The target is a carrier domain-containing protein from Streptomyces.

Target sequence: MKVSTQDQVAEVWRELLELDAVAVDQDFFELGGHSMLAVQVLYRLTEVTGVELALEDFFELGTIEEVAAELDRQRADRPAAELVFEGEL

Starting antibody Fv, with heavy (HC) and light (LC) chains each numbered sequentially: VH: DVQLQESGPSLVKPSQTLSLTCSVTGDSVSSNPWSWIRKFPGNRLEYMGFVAFFDLTFYNPSLKSRISITRDTSKNQYYLDLNSVTTEDTATYYCANFSLEYWGQGTLVTVSA VL: DIVLTQSPATLSVTPGNSVSLSCRASQSVNRVLHWYQQKSHESPRLLIKYASTLESGIPSRFSGSGSGTDFTLSINSVETEDFGMYFCQQELALPLTFGGGTKLEIK

Here is the predicted structure of the unmutated complex.
Amino acid sequence: MKVSTQDQVAEVWRELLELDAVAVDQDFFELGGHSMLAVQVLYRLTEVTGVELALEDFFELGTIEEVAAELDRQRADRPAAELVFEGEL
Amino acid sequence: DVQLQESGPSLVKPSQTLSLTCSVTGDSVSSNPWSWIRKFPGNRLEYMGFVAFFDLTFYNPSLKSRISITRDTSKNQYYLDLNSVTTEDTATYYCANFSLEYWGQGTLVTVSA
Amino acid sequence: DIVLTQSPATLSVTPGNSVSLSCRASQSVNRVLHWYQQKSHESPRLLIKYASTLESGIPSRFSGSGSGTDFTLSINSVETEDFGMYFCQQELALPLTFGGGTKLEIK
């Protein structure tokens, strides 16, 4: 069973911020995040999603739901050739 | 037991590129982000940037297109290149780990004609 | 950039007395403020992380307090090895920034 991008991002938040639960619309920095921790989050998100989100984009987005939506958007923007080989099989 | 050591020239002429090497022992350059910091005469410290996993970089906007930080994981080293230097780039240059807990001993680079 | 302003610029103290060093941020850095010591011809040494957490191996006479914009490093009963420069550093935002330093010197 495939987990949603939002669930993947939430798990990264919980692990790195050491929280039991997180609101998907609460700002990373209000939850105790900071710039160097954000770099670790980006590493984990690239590892689990395969999408390399820019550091500047992460700072502008700031929440689980916004980050997850952007990760989904970037995955959907793959070149049509990649979509043909991946999506039609 | 992490140790960092800077190496490179101590004198660089204006308009040239300042190139420094940081050698790391006791930890892997591939597993952590690694930083460059400089200290100007007068004790002002400036964070220059880092290189990290997947070659992710951050550069201080004050340095813009002049700076490049790269790494060689097979040698366990990372590098600073600062282009088009002026006398205002005279400083002691430090390499440091991500949390800025471990620092090299620093190397003074003088930019002079 | 987040500007950190340290005061005083210089503190003269007789060993055995206690001192407090101030760091003020231009905007809130929450508790993501660290303190360093730098002696002549040495690299910076991390003393306090996250405003108040003493780094391993640092003597207990050092302590930190504060949050938001106002932070204090306290040294209880200064010893001769404590003289040197002290810097605060914020890690909330990139670029990381440092205060201008406080020189602690013998009276």

All structures and binding effects described here are computed predictions, not laboratory measurements.

The first variant has leucine in place of LC Glu91, a CDR-L3 residue that hydrogen-bonds with the target's Ser35 and rests against its Met36. It ranks about level with the starting design, which remains the reference for comparison. Leucine keeps these contacts, and HC Ser99 now also meets Met36. The bonds to Ser35 use the backbone of position 91, which probably explains why they survive a change of side chain.

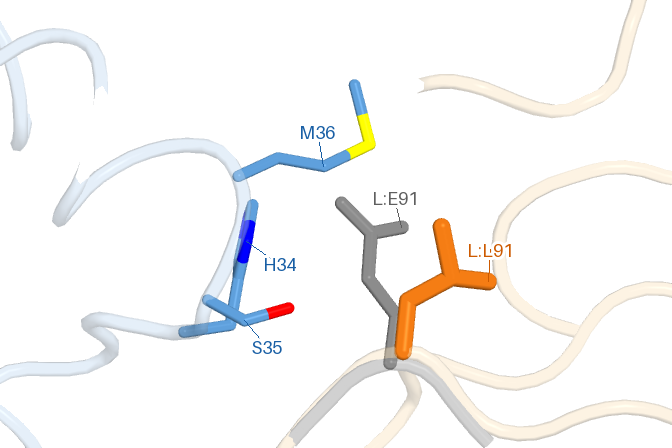
Leucine in place of LC Glu91 near the target's His34, Ser35 and Met36, with the old side chain gray, the new one orange and target residues blue. These views use one predicted model apiece and draw its polar contacts as dashes; the text goes by what most predictions agree on, which may be fewer bonds.

The next variant puts aspartate in place of LC Leu96, which also lies against the target's Met36. This design is expected to be a weaker binder and is set aside. The model cannot place it reliably on the target, so its contacts are unknown. A carboxylate gives up favorable interactions with water when buried, and a greasy methionine probably offers little in return.

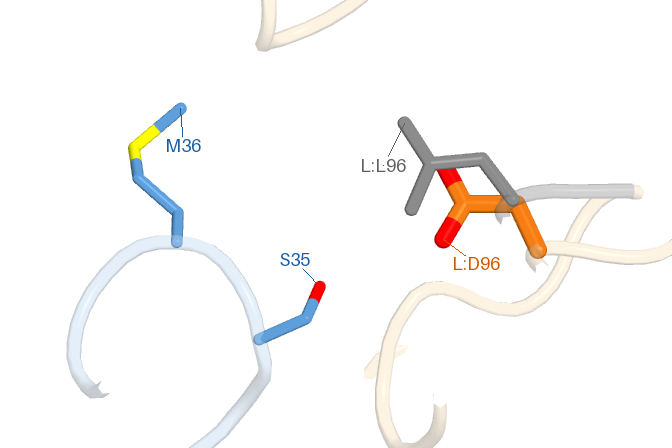
Aspartate in place of LC Leu96, with the target's Ser35 and Met36.

In the same loop, LC Leu94 touches the target's Ser35 and Phe59. Asparagine in its place is expected to reduce affinity greatly, and leucine stays. Again no dependable binding arrangement emerges. The two side chains are similar in size, but a polar amide is likely a poor substitute for a compact hydrocarbon beside the phenyl ring.

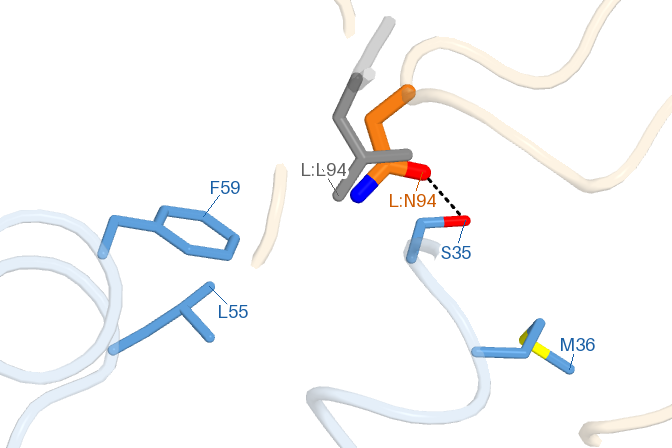
Asparagine in place of LC Leu94, with the target's Ser35, Met36, Leu55 and Phe59.

Glycine is then tried in place of LC Leu92, which leans on the target's His34 and shares a backbone-to-backbone hydrogen bond with its Ser35. The variant ranks far lower and is dropped. Its position on the target is uncertain. Glycine could in principle make the same bond, but it removes the side chain and adds flexibility, which may leave the loop less ready to pair with Ser35.

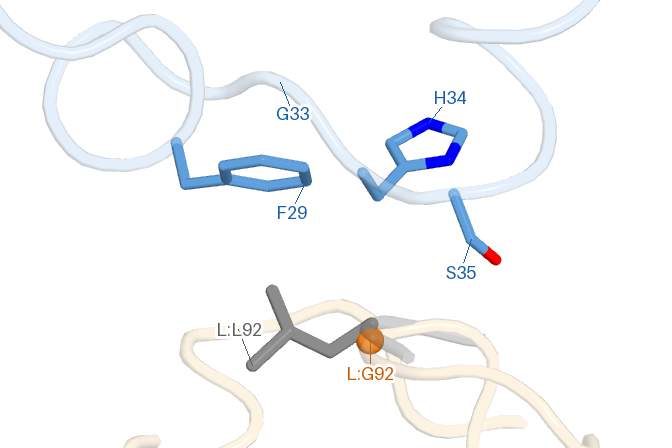
Glycine in place of LC Leu92, overlaid on the reference's pose, with the target's Phe29, Gly33, His34 and Ser35.

LC Ala93 only grazes the target's Ser35. With serine in its place, the ranking is essentially unchanged, so the reference keeps alanine. Serine makes the same glancing contact, and its added hydroxyl appears to find no useful partner.

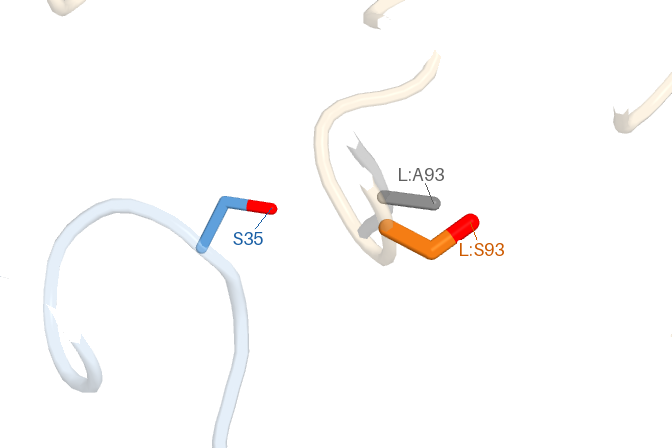
Serine in place of LC Ala93, beside the target's Ser35.

In CDR-L1, the next substitution is glycine in place of LC Val32, which sits against the target's His34. A much weaker binder is expected, and valine is retained. The model settles on no trustworthy complex. Removing the branched side chain plausibly takes support from the histidine ring and loosens the antibody loop as well.

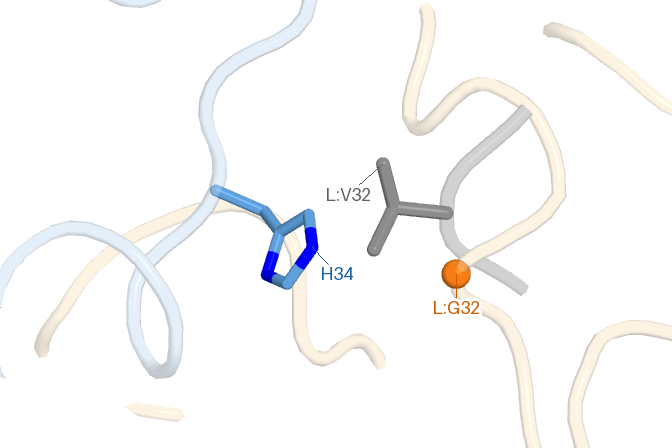
Glycine in place of LC Val32, beside the target's His34.

Another variant returns to LC Ala93 and its faint contact with the target's Ser35, this time with leucine in its place. The substitution is expected to enhance affinity, and the variant becomes the reference. Leucine reaches the target's Phe59. Taken with the serine result, this suggests that the position rewards a side chain long and nonpolar enough to meet that ring.

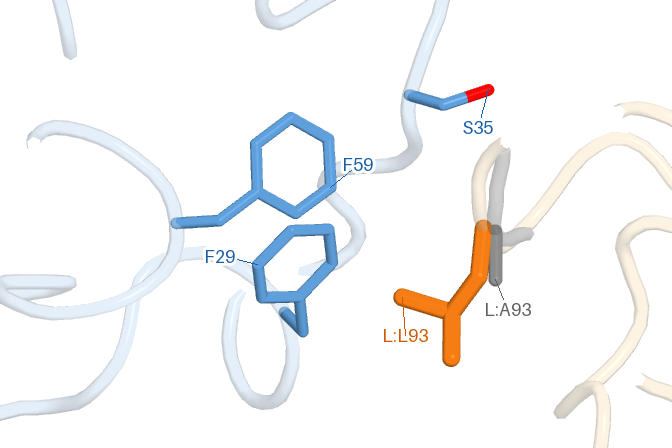
Leucine in place of LC Ala93, with the target's Phe29, Ser35 and Phe59.

In CDR-H3, HC Phe98 contacts Met36, Val39 and Gln40 on a target helix. The variant with methionine in its place ranks higher and takes over as the reference. Methionine holds on to Met36 alone, and a hydrogen bond that LC Glu91 makes to the target's His34 in the preceding reference disappears. These losses do not explain the gain, though a flexible side chain may fit here with less strain than a rigid ring.

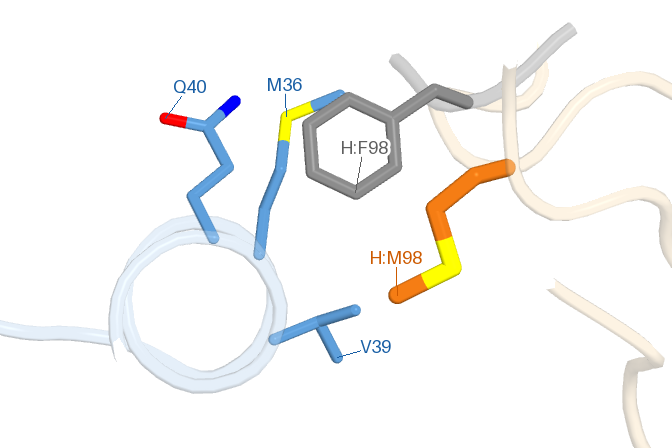
Methionine in place of HC Phe98, with the target's Met36, Val39 and Gln40.

Two substitutions now come together: asparagine in place of HC Phe54, and phenylalanine in place of LC Tyr50. In the reference, Phe54 lies against the target's Tyr43 and Thr46, while Tyr50 just brushes its His34. The pair is expected to give a stronger binder, and both are carried forward. Asn54 hydrogen-bonds to the target's Glu52 and LC Phe50 settles against His34, although HC Phe53 loses touch with the target's Val39. An amide suits an acidic neighbor, and dropping a hydroxyl may let a ring sit closer, but neither substitution can be credited separately.

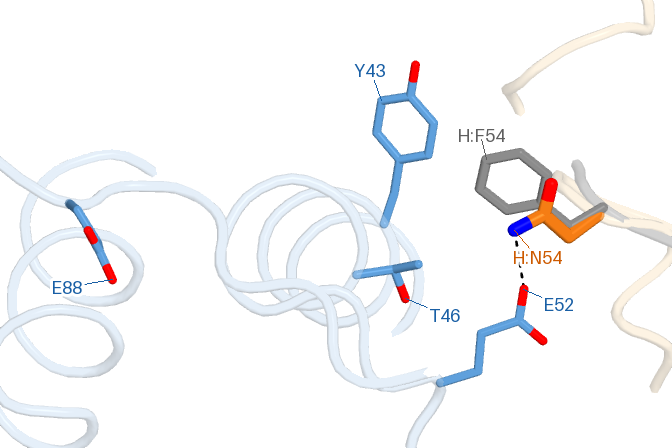
Asparagine in place of HC Phe54, with the target's Tyr43, Thr46, Glu52 and Glu88.

HC Ser31, in CDR-H1, has no consistent contact with the target. With valine in its place the design ranks better, making it the new reference. Valine meets the target's Tyr43, while a contact between LC Leu94 and the target's Leu55 lapses. The likely benefit is that a small branched hydrocarbon covers aromatic surface that serine leaves unused.

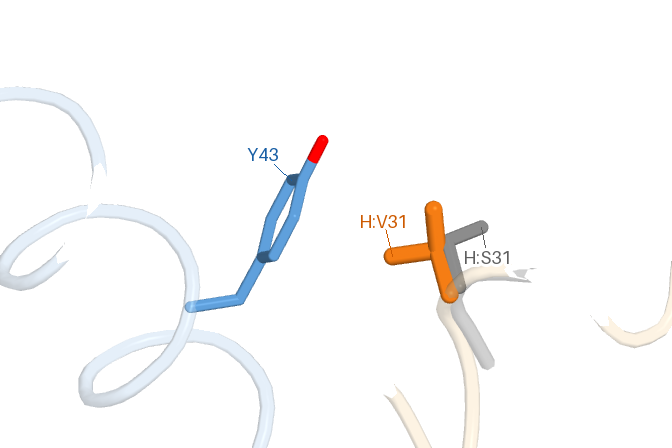
Valine in place of HC Ser31, beside the target's Tyr43.

The following variant has glutamine in place of LC Glu91, which in the current reference hydrogen-bonds to the target's His34 as well as Ser35, and touches its Met36. This is expected to reduce affinity, so glutamate stays. Glutamine keeps the backbone bonds to Ser35 but loses His34 and Met36. HC Pro33 and HC Phe50 also part from Met36, and HC Met98 from the target's Gln40, although HC Ser99 gains a contact with Met36. The carboxylate may be the better partner for histidine. Leucine was perhaps tolerated earlier because it kept Met36, and the starting design had no His34 bond to lose.

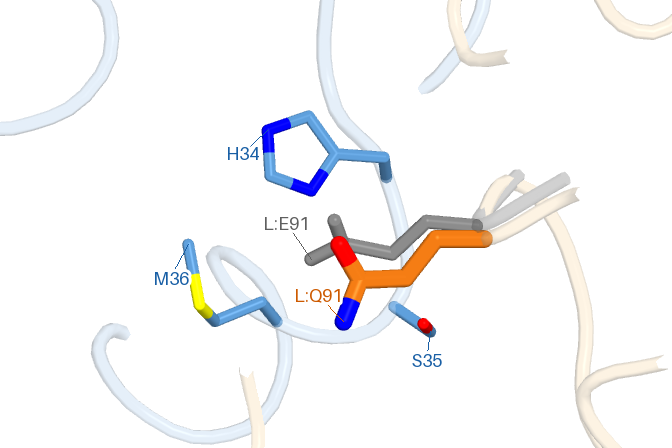
Glutamine in place of LC Glu91, with the target's His34, Ser35 and Met36.

Next, asparagine in place of HC Pro33 is combined with threonine in place of HC Asn54. The proline rests on the target's Met36 and Val39, and Asn54 bonds to its Glu52. This variant ranks far worse, and neither substitution is kept. Asn33 only skims Val39, and Thr54 touches the target's Tyr43 instead of bonding to Glu52. Despite new contacts elsewhere, HC Val31 leaves Tyr43, HC Phe50 leaves Met36 and HC Phe53 leaves the target's Leu42. Either substitution could be behind this rearrangement.

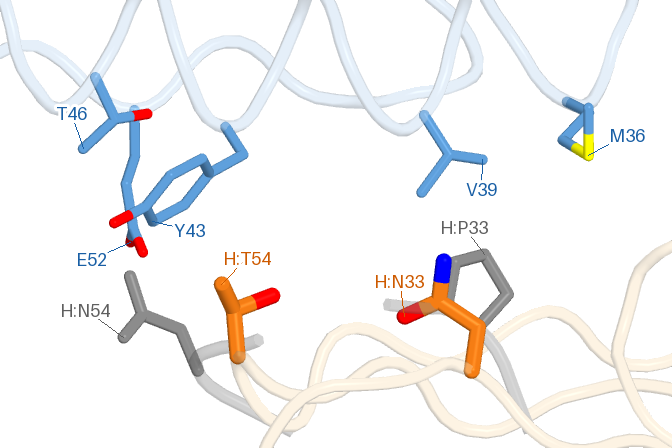
Threonine in place of HC Asn54 and asparagine in place of HC Pro33, with the target's Met36, Val39, Tyr43 and Glu52.

Glutamine in place of HC Pro33 is then tried alone, at the same spot against the target's Met36 and Val39. The result is expected to be a far weaker binder, and the reference stands. Glutamine still touches Val39 and even hydrogen-bonds to the backbone of Met36, but HC Val31 again loses the target's Tyr43. A new hydrogen bond apparently cannot make up for the compact nonpolar ring of proline.

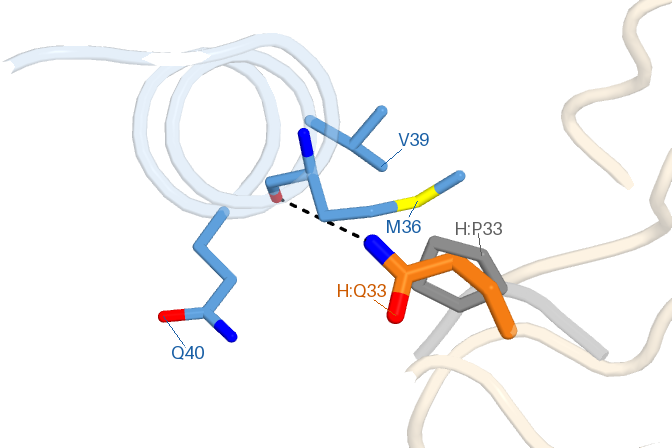
Glutamine in place of HC Pro33, with the target's Met36, Val39 and Gln40.

With aspartate in place of HC Pro33, the neighbor of the target's Met36 and Val39, the design ranks much lower and is discarded. Aspartate makes no lasting contact. LC Leu92 picks up the target's Phe29, but HC Val31, Phe50 and Phe53 lose the target's Tyr43, Met36 and Leu42, respectively. Every replacement of this proline is polar and comes with loss of the Val31 contact, suggesting that proline both suits the hydrophobic surface and holds CDR-H1 in shape.

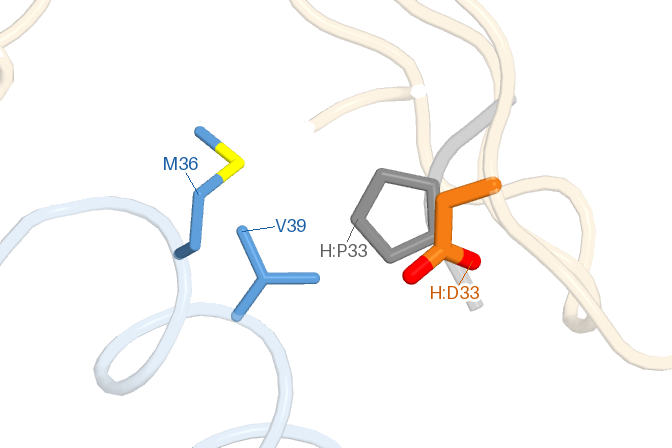
Aspartate in place of HC Pro33, with the target's Met36 and Val39.

Another pair puts methionine in place of HC Phe53 and aspartate in place of LC Asn30. Phe53 lies against the target's Leu42 and Tyr43, and Asn30 hydrogen-bonds to the backbone of its Phe29. Together they are expected to reduce affinity sharply, so both are left behind. Met53 keeps only Tyr43, and Asp30 is barely within reach of Phe29. HC Met98 gains contacts, while HC Val31, Pro33 and Phe50 each lose some. Methionine lacks the broad face of a ring, and aspartate cannot donate a hydrogen bond as an amide can. Either may contribute, but their effects cannot be separated.

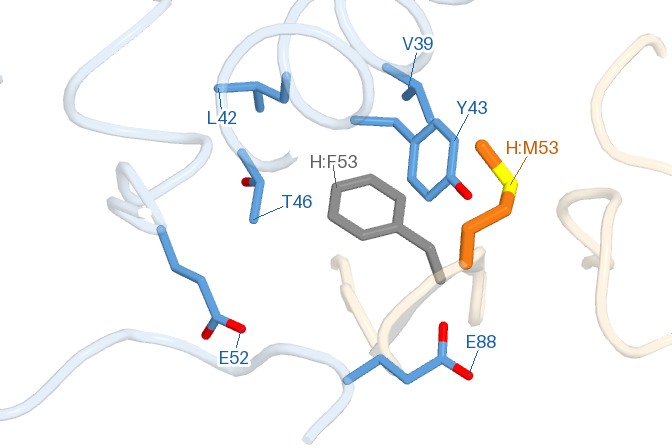
Methionine in place of HC Phe53, with the target's Val39, Leu42, Tyr43 and Thr46.

Leucine in place of LC Phe50 is paired with tyrosine in place of LC Leu94. The former residue contacts the target's His34, and the latter its Ser35 and Phe59. The variant ranks far below the reference and is not adopted. Leu50 has no stable contact with the target. Tyr94 keeps the old partners and adds the target's Leu55, but HC Phe50 and LC Leu96 both lose its Met36. The cause could be the missing ring beside His34, a bulky tyrosine displacing its neighbors, or both.

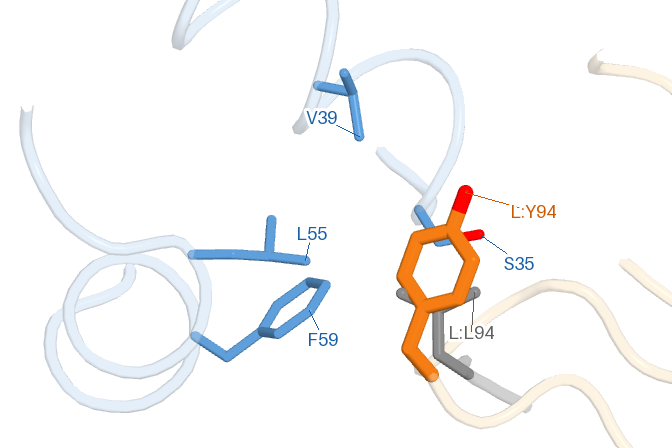
Tyrosine in place of LC Leu94, with the target's Ser35, Val39, Leu55 and Phe59.

The best design overall is the reference reached with valine in place of HC Ser31. It also carries HC Asn54, HC Met98, LC Phe50 and LC Leu93, and is expected to be a much stronger binder than the starting design, with a confidently modelled interface.

Final design: VH: DVQLQESGPSLVKPSQTLSLTCSVTGDSVSVNPWSWIRKFPGNRLEYMGFVAFNDLTFYNPSLKSRISITRDTSKNQYYLDLNSVTTEDTATYYCANMSLEYWGQGTLVTVSA VL: DIVLTQSPATLSVTPGNSVSLSCRASQSVNRVLHWYQQKSHESPRLLIKFASTLESGIPSRFSGSGSGTDFTLSINSVETEDFGMYFCQQELLLPLTFGGGTKLEIK

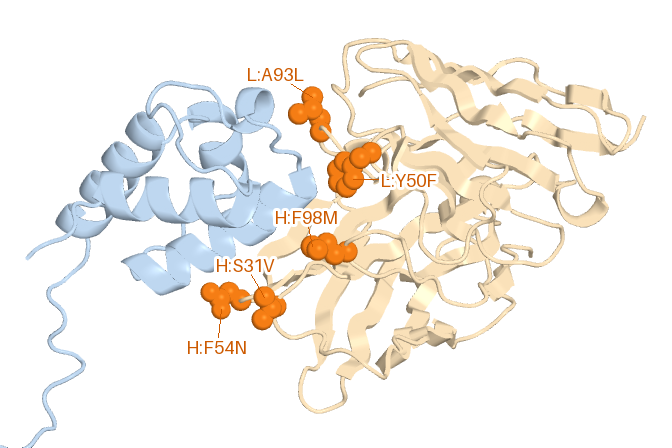
The whole final complex, with the target pale blue, the antibody pale orange and the side chains that differ from the start as orange spheres.

The predictions favor a binder that covers the target's Met36, Val39, Leu42 and Tyr43 with nonpolar side chains. HC Pro33, HC Phe50, HC Met98 and LC Leu96 surround Met36, while HC Val31 and the ring of HC Phe53 cover Tyr43. Near the target's Phe59, leucine is favored at LC positions 93 and 94, although the Leu93 contact is not evident in the final model. The target's His34 is best served, among the designs tried, by valine at LC 32, an aromatic ring at LC 50 and glutamate at LC 91.

Polar groups are favored where they have a definite partner: the backbone of LC 91 and 92 with the target's Ser35, LC Asn30 with its Phe29 backbone, and HC Asn54 with its Glu52. The evidence for those asparagines, and for the rings at HC 53 and LC 50, comes only from paired substitutions. The predictions argue against polar or charged side chains at HC 33, LC 94 and LC 96, against glycine at LC 32 and LC 92, and against gaining a new contact at the expense of the surrounding hydrophobic fit.